User: The target is the HAD-like hydrolase superfamily protein P8B7.31 from Schizosaccharomyces pombe, and the binder is a nanobody. What site does it cover?

Target sequence: MVKNIEFPKCVVFDLDYTLWPLWIDTHVTAPFKPSKNDPGVLIDKYGTEICFYSDITGILQELRNQKVTLCVASRTCAPKYAKQALNLMKVPIDGSLKPAIEFFTYVKAWPGSKMDHFKEIHNESGIDYREMVFFDDESRNREVERLGVTFLEKIKKNSLNILSFLKNHMHG

Starting nanobody: QLQLVESGGGLVQAGGSMRLSCAASRNIIGYLVGWHRQAPGKQRELVAKILLGFAEYADSVKGRFTISRDNTKNTVYLQMNSLKVEDTAVYYCAAFDVNTEELYWGQGTQVTVSS

A model of the two together, with the target as the first chain:
């Protein structure tokens, strides 16, 4: 197996407006159930859809293929619903439909400064902070750079599409 | 201020190989890094770019050139195989800070492919 020196050892994602275009604690109402038409889409009590941005699954799949440790760090006031949504949402992983939560080794969700989320991930994984990349849409969470984490503040408003970002920047 | 230093250029015969290096003055893990080239009398063109290990290439170099990075050395590489006379150019490393949108350039390294 080739040692991967090109990818970070760990990538951490915010949930709301990073993986999906909503706040799980205020924009949707449990119970959630899979859509009849698409197992990767959930429907809440009132018919509101919950799904990843269109490019997210592909990014998670490639990072997983490269043996990158994937994590969630979320300030949500509704951690149980966030985890429930990730568990109910079925997406392709290793060639079959599986709960999206299976992408993530650590899911850290609770209100407050993400400094504590990152300290728990570090302590449990043993991964150096400098080997962690964090995607988040809110500048207040940049404080994790003090630990040595690379913070990337939302590459696109409606997508973490790294491939789309590559296509749209550095055109020479 | 990020500084980039290219190295590895020189003279090579057509059909040969060469590896360019771009050493950064600090950690570039969150930067979109690219190789560009400019032949005499031509516009500078993108050759390859890489972000977090995801790479893309210009059509003219696909299958012959490989961009890679070593995050432990703050260095990005361009492996150039099956070189052609038309690959002769000054090769520039560029790094784009995705947060600030600032663009940094190296000084360039000359690659000359002789027939």
């Amino acid at each position: 197996m080739v040692k991967n020196i090109e990818f970070p050892k760990c990538v951490v994602f915010d949930l709301d407006y990073t993986l999906w275009p909503l706040w799980i604690d205020t924009h949707v109402t449990a119970p959630f159930k899979p859509s009849k038409n698409d197992p990767g889409v959930l429907i809440d009590k009132y018919g509101t859809e919950i799904c990843f941005y269109s490019d997210i699954t592909g990014i998670l799949q490639e990072l997983r293929n490269q043996k990158v440790t994937l994590c969630v760090a979320s300030r949500t006031c509704a951690p149980k619903y966030a985890k429930q949504a990730l568990n109910l949402m079925k997406v392709p992983i290793d060639g079959s439909l599986k709960p999206a939560i299976e992408f993530f080794t650590y899911v850290k969700a609770w209100p407050g400064s993400k400094m504590d989320h990152f300290k728990e991930i570090h302590n449990e994984s043993g991964i150096d902070y400098r080997e962690m990349v964090f995607f988040d849409d809110e500048s207040r969470n940049r404080e994790v750079e003090r630990l040595g984490v690379t913070f990337l503040e939302k590459i696109k408003k409606n997508s973490l599409n790294i491939l789309s970002f590559l296509k749209n920047h550095m055109h020479g | 201020q990020l500084q980039l230093v290219e190295s590895g250029g020189g003279l090579v015969q057509a059909g040969g190989s060469m590896r360019l290096s771009c050493a950064a003055s600090r950690n570039i893990i969150g930067y979109l890094v690219g190789w560009h080239r400019q032949a005499p009398g031509k516009q500078r063109e993108l050759v390859a770019k890489i972000l977090l290990g995801f790479a893309e290439y210009a059509d003219s170099v696909k299958g012959r050139f490989t961009i890679s990075r070593d995050n432990t050395k703050n260095t990005v590489y361009l492996q150039m195989n099956s070189l052609k006379v038309e690959d002769t150019a000054v090769y520039y490393c560029a790094a784009f800070d995705v947060n600030t949108e600032e663009l940094y350039w190296g000084q360039g390294t000359q690659v000359t492919v002789s027939s």

Reply: The modelled site combines the target's N-terminal loop, strands around Val133 and Thr150, and a C-terminal helix carrying Phe165. All three binder CDRs and part of its framework make contact. Numbering is sequential along each chain rather than by an antibody scheme. Every structure and outcome here is a computed prediction, untested by experiment.

User: What does p.Glu56Asp do in the binder's CDR2?

Reply: It scores slightly above the starting design and is kept. Glu56 rests against target Leu166 and Lys167, whereas the shorter aspartate only grazes Lys167. Elsewhere, binder Asn99 gains target Arg142 and binder Leu32 loses target Leu166. These contacts do not clearly explain the gain.

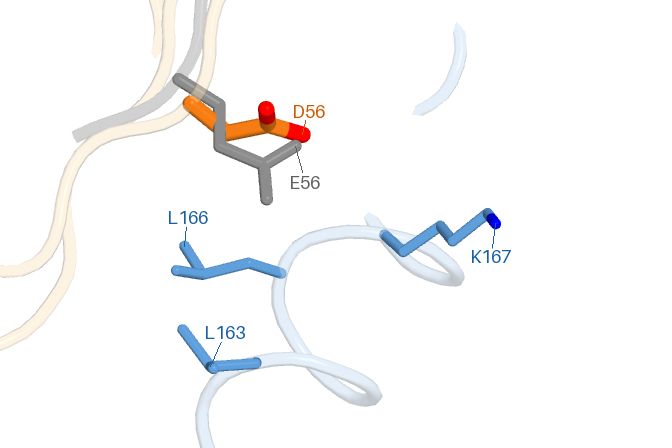
The p.Glu56Asp mutation, with the old side chain gray, the new one orange, and target Leu163, Leu166 and Lys167 blue. Each close-up shows one of several predicted models, with close polar atoms joined by dashes; the description keeps to bonds found in a majority of the models.

User: How about p.Leu51Val, also in CDR2?

Reply: It underperforms the best design so far in silico, so leucine stays. Position 51 trades target Phe165 for Ile162, while binder Phe54 loses that isoleucine and binder Val98 loses that phenylalanine. Valine may be too short to fill the space against this helix.

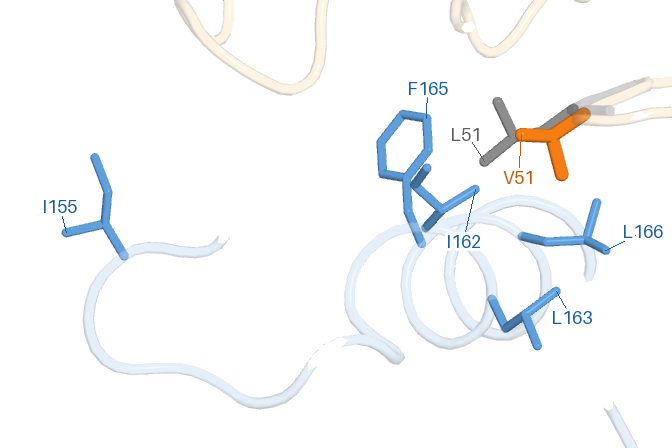
The p.Leu51Val mutation near target Ile162, Phe165 and Leu166.

User: And p.Val33Leu in CDR1?

Reply: The predicted effect is neutral, and it is not kept. Either side chain only brushes target Met170, which suggests that the extra carbon has little to work with.

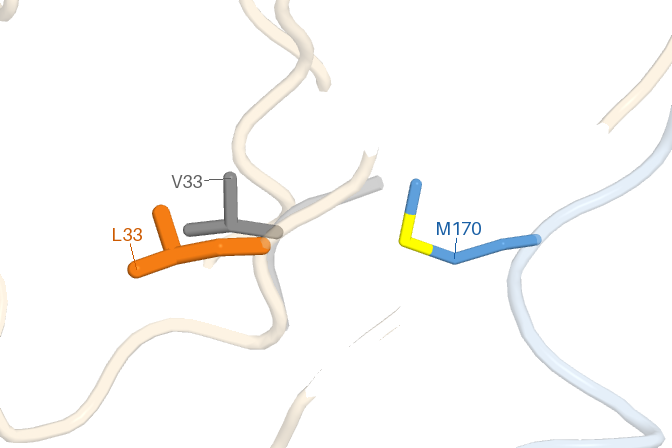
The p.Val33Leu mutation beside target Met170.

User: What happens with p.Ile29Leu + p.Leu52Trp, in CDR1 and CDR2?

Reply: This variant outperforms the best design so far in silico, and both mutations carry forward. Leu29 keeps target Pro8, Val133 and Thr150 and adds Glu131. Leu52 touches target Val133, Phe135 and Leu152; tryptophan gives up Leu152 but also reaches Phe7, Pro8, Val11 and Leu63. Binder Asn27 gains a hydrogen bond to the target's Arg130 backbone. The broad indole ring plausibly fills this hydrophobic patch better, though neither mutation can be credited alone.

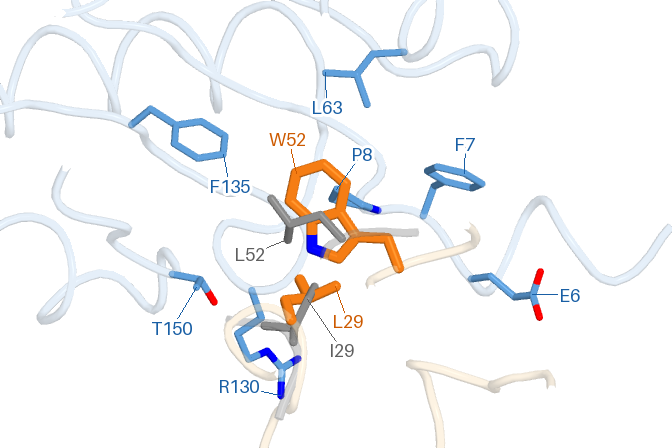
The p.Ile29Leu + p.Leu52Trp variant among target Phe7, Pro8, Leu63, Phe135 and Thr150.

User: What about p.Leu32Ile in CDR1?

Reply: It is predicted to be helpful and joins the best design so far. Both isomers lie against target Phe165, so the contacts leave the gain unexplained. Branching nearer the backbone might improve the local fit.

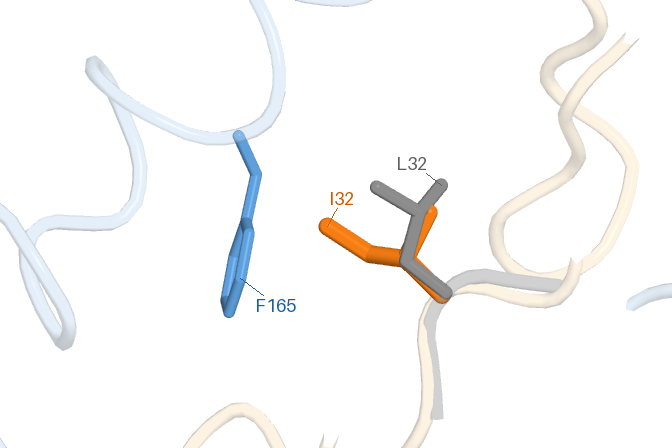
The p.Leu32Ile mutation beside target Phe165.

User: How does p.Gly30Leu + p.Ala55Arg fare, across CDR1 and CDR2?

Reply: It scores below the best design so far and is dropped. The original residues scarcely reach the target. Leu30 meets target Val133, Thr150 and Leu152, while Arg55 forms a salt bridge with target Glu6 and a backbone hydrogen bond to His169. However, binder Trp52 loses target Val11 and Val133, and binder Phe54 loses target Glu62. The added bulk may disturb existing packing, and either mutation could be responsible.

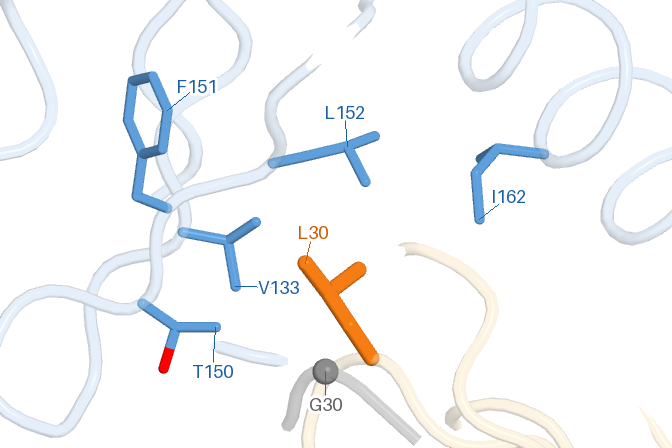
The p.Gly30Leu mutation near target Val133, Thr150 and Leu152.

User: What does p.Asn99Asp do in CDR3?

Reply: It is predicted to be harmless but brings no gain, so asparagine stays. Asn99 hydrogen-bonds to the target backbone at Phe151 and Glu153. Aspartate loses the Phe151 bond and forms a salt bridge with target Arg142, changes that may offset each other.

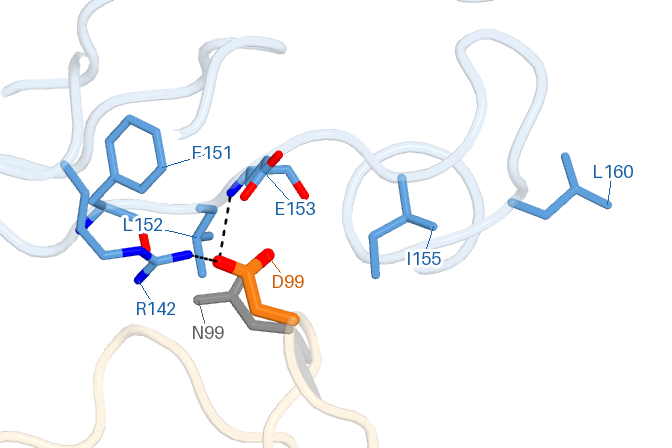
The p.Asn99Asp mutation with target Arg142, Phe151, Leu152 and Glu153.

User: And p.Gly53Tyr + p.Phe54Asn in CDR2?

Reply: The predicted effect is strongly negative, and the pair is discarded. Beforehand, Gly53 skims target Glu6 and Phe7, and Phe54 nestles among target Phe7, Glu62, Leu166 and His169. The variant cannot be placed reliably on the target, so its contacts are unknown. Crowding at position 53, loss of the aromatic ring at 54, or both could be the cause.

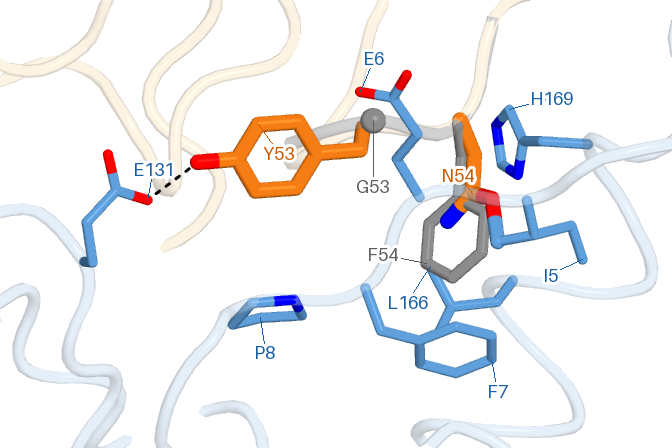
The p.Gly53Tyr + p.Phe54Asn variant, with the old binder laid onto the new pose, near target Glu6, Phe7, Leu166 and His169.

User: What comes of p.Ile50Asn in CDR2?

Reply: It is predicted to be harmful and is left out. Both residues make only glancing contact with target Glu6, so direct interactions explain little. Contacts shift elsewhere, with binder Asn71 no longer resting against that glutamate. Isoleucine may support the loop from within the nanobody.

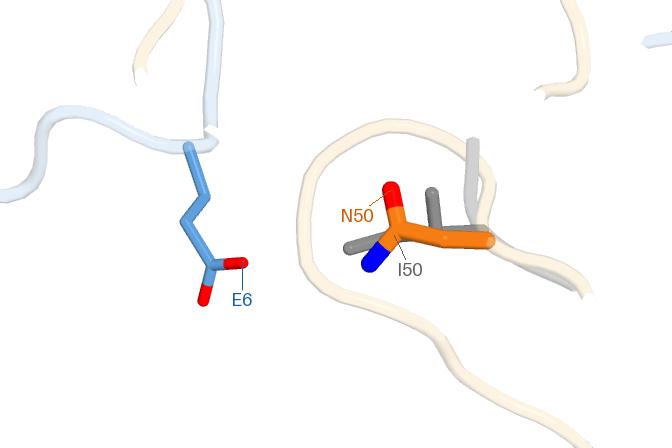
The p.Ile50Asn mutation near target Glu6.

User: How about p.Asn27Ser in CDR1?

Reply: It scores about level with the best design so far and is not adopted. Serine loses the hydrogen bond to the target's Arg130 backbone and only grazes Thr150. The pose shifts, bringing binder Leu46 against target Met170 and His171. The bond may be dispensable, or the new contacts may compensate.

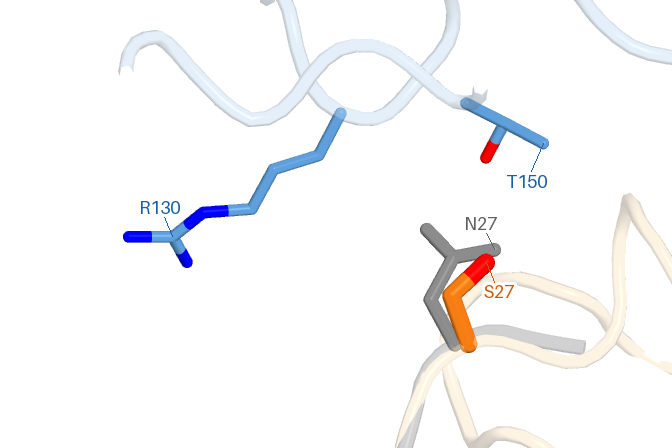
The p.Asn27Ser mutation with target Arg130 and Thr150.

User: What about p.Leu29Arg + p.Trp52Phe?

Reply: This variant scores far below the best design so far and is rejected. Arg29 forms a salt bridge with target Glu131 and a hydrogen bond to the Arg130 backbone, but loses leucine's contacts with Pro8 and Thr150. The smaller Phe52 gains target Leu152 but no longer reaches Val11 or Leu63. The binder shifts, and its Arg69 lets go of target Glu6. New polar bonds seem a poor trade for this packing, although the mutations' effects cannot be separated.

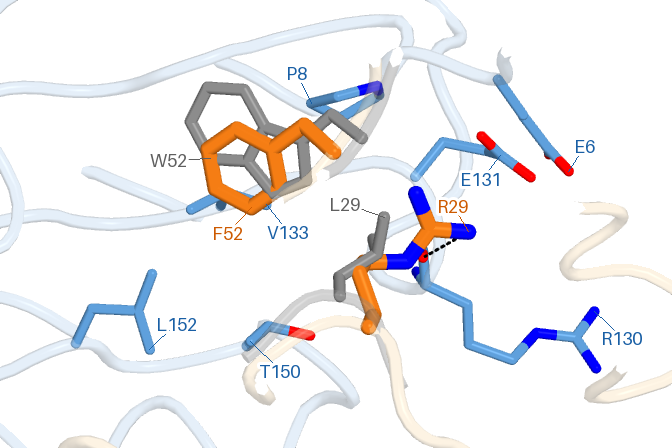
The p.Leu29Arg + p.Trp52Phe variant among target Pro8, Arg130, Glu131, Val133 and Leu152.

User: What does p.Val98Leu do in CDR3?

Reply: The predicted effect is slightly positive, and it carries forward. Both residues lean on target Leu152. Elsewhere, binder Phe54 and Asp56 gain target Phe165, while binder Trp52 loses target Val11. The longer side chain may subtly change how the binder sits against the helix.

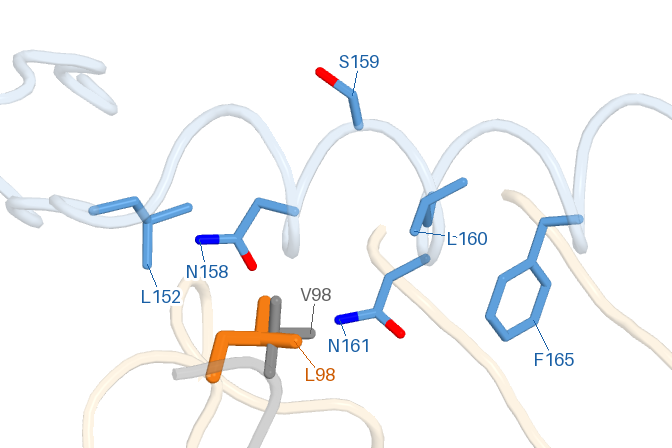
The p.Val98Leu mutation near target Leu152, Asn161 and Phe165.

User: And p.Asn27Asp + p.Ile50Met?

Reply: The pair underperforms in silico, leaving the best design so far unchanged. Asp27 exchanges the bond to the target's Arg130 backbone for a salt bridge with target Lys3. Met50, like isoleucine, hardly reaches the target. Binder Leu29 loses target Glu131, and binder Arg69 loses its backbone bond to target Glu6. Such losses may outweigh the new charge pair, but neither mutation is isolated.

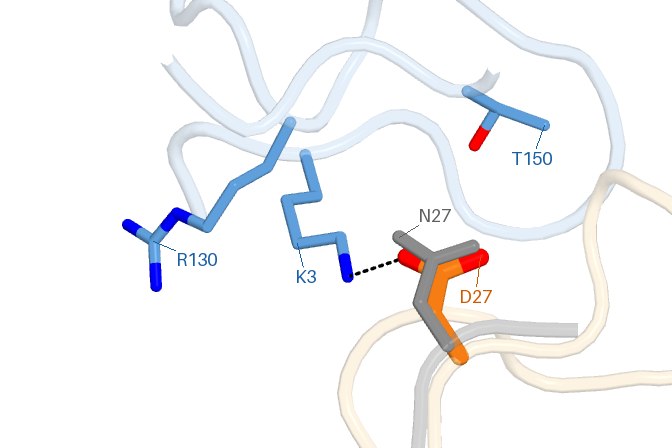
The p.Asn27Asp mutation with target Lys3, Arg130 and Thr150.

User: How does p.Ala55Tyr fare in CDR2?

Reply: Its predicted effect is negative, so alanine stays. Ala55 just brushes target Phe165, whereas Tyr55 lies against target His171 and Gly172 and pairs backbones with His171. The pose moves, pulling binder Lys49 off target Phe165 and binder Leu51 off target Ile162 and Phe165. A large residue here seems to gain the target's tail at the expense of that packing.

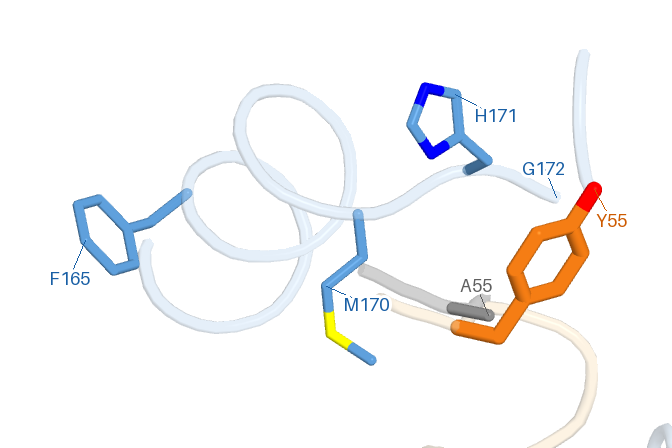
The p.Ala55Tyr mutation near target Phe165, Met170, His171 and Gly172.

User: What about p.Asp56Thr?

Reply: It scores about the same as the best design so far and is not kept. Threonine preserves contact with target Phe165 and Asn168 but loses aspartate's hydrogen bond to Asn168. A compact side chain may matter more here than that bond or the charge.

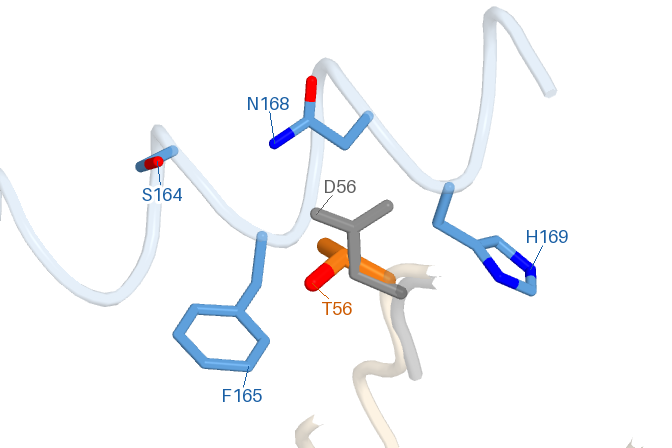
The p.Asp56Thr mutation beside target Phe165 and Asn168.

User: What happens with p.Glu101Gln in CDR3?

Reply: It is predicted to be harmful, and glutamate stays. Glu101 lies along target Lys157 and forms a salt bridge with it, while glutamine makes only faint contact. Since the two side chains are similar in size, the lost charge is the likely cause.

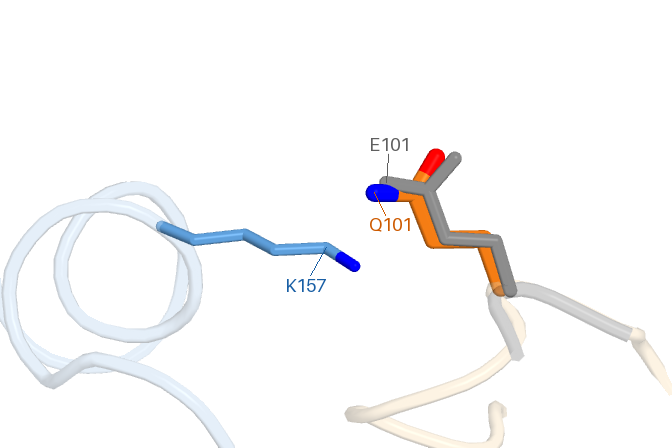
The p.Glu101Gln mutation beside target Lys157.

User: And p.Ile32Tyr in CDR1?

Reply: The predicted effect is neutral, so isoleucine remains. Tyrosine keeps target Phe165 but loses Asn161. Binder Lys49, Leu51 and Asp56 shed some helix contacts, while the backbones of binder Ala55 and Leu98 gain hydrogen bonds to target His169 and Asn161, respectively. These changes may balance out.

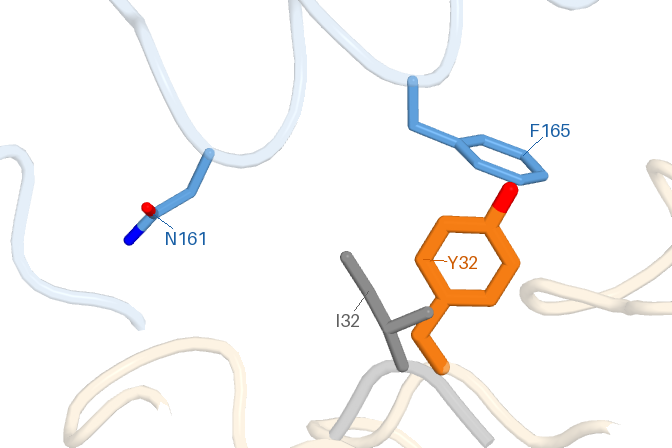
The p.Ile32Tyr mutation with target Asn161 and Phe165.

User: Which design comes out best overall?

Reply: It is p.Ile29Leu + p.Leu32Ile + p.Leu52Trp + p.Glu56Asp + p.Val98Leu, which scores far above the starting design and has a confidently predicted interface.

Final nanobody: QLQLVESGGGLVQAGGSMRLSCAASRNILGYIVGWHRQAPGKQRELVAKILWGFADYADSVKGRFTISRDNTKNTVYLQMNSLKVEDTAVYYCAAFDLNTEELYWGQGTQVTVSS

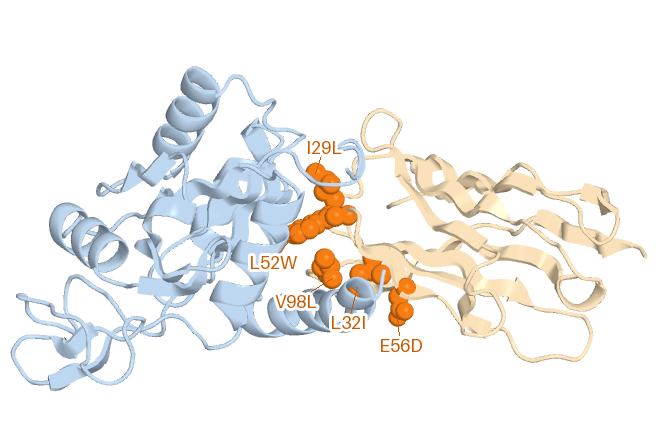
The whole final complex, with the target pale blue, the binder pale orange, and side chains that differ from the start as orange spheres.

User: What does this target want from a binder?

Reply: The predictions favor a hydrophobic center. Binder Leu29 and Trp52, favored as a pair, cover the patch around target Pro8, Val133 and Phe135, with the aromatic binder Phe54 spanning target Phe7 and the C-terminal helix. Against target Phe165, leucine is preferred to valine at binder position 51, and isoleucine to leucine at 32, where tyrosine also fits. Binder position 56 suits a compact aspartate or threonine, and leucine has a slight edge at 98, beside target Leu152.

Around that center, the predictions favor a negative charge at binder position 101, facing target Lys157. Binder Asn71 and Asn99 hydrogen-bond to the target backbone, though position 71 is never varied and 99 accepts aspartate.

They argue against replacing binder Ile50 with asparagine, placing a bulky residue at 55, or making the paired changes p.Gly53Tyr + p.Phe54Asn and p.Leu29Arg + p.Trp52Phe. No variant whose new side chain forms a salt bridge scores higher, so preserving the central packing appears to matter more than adding charge pairs around it.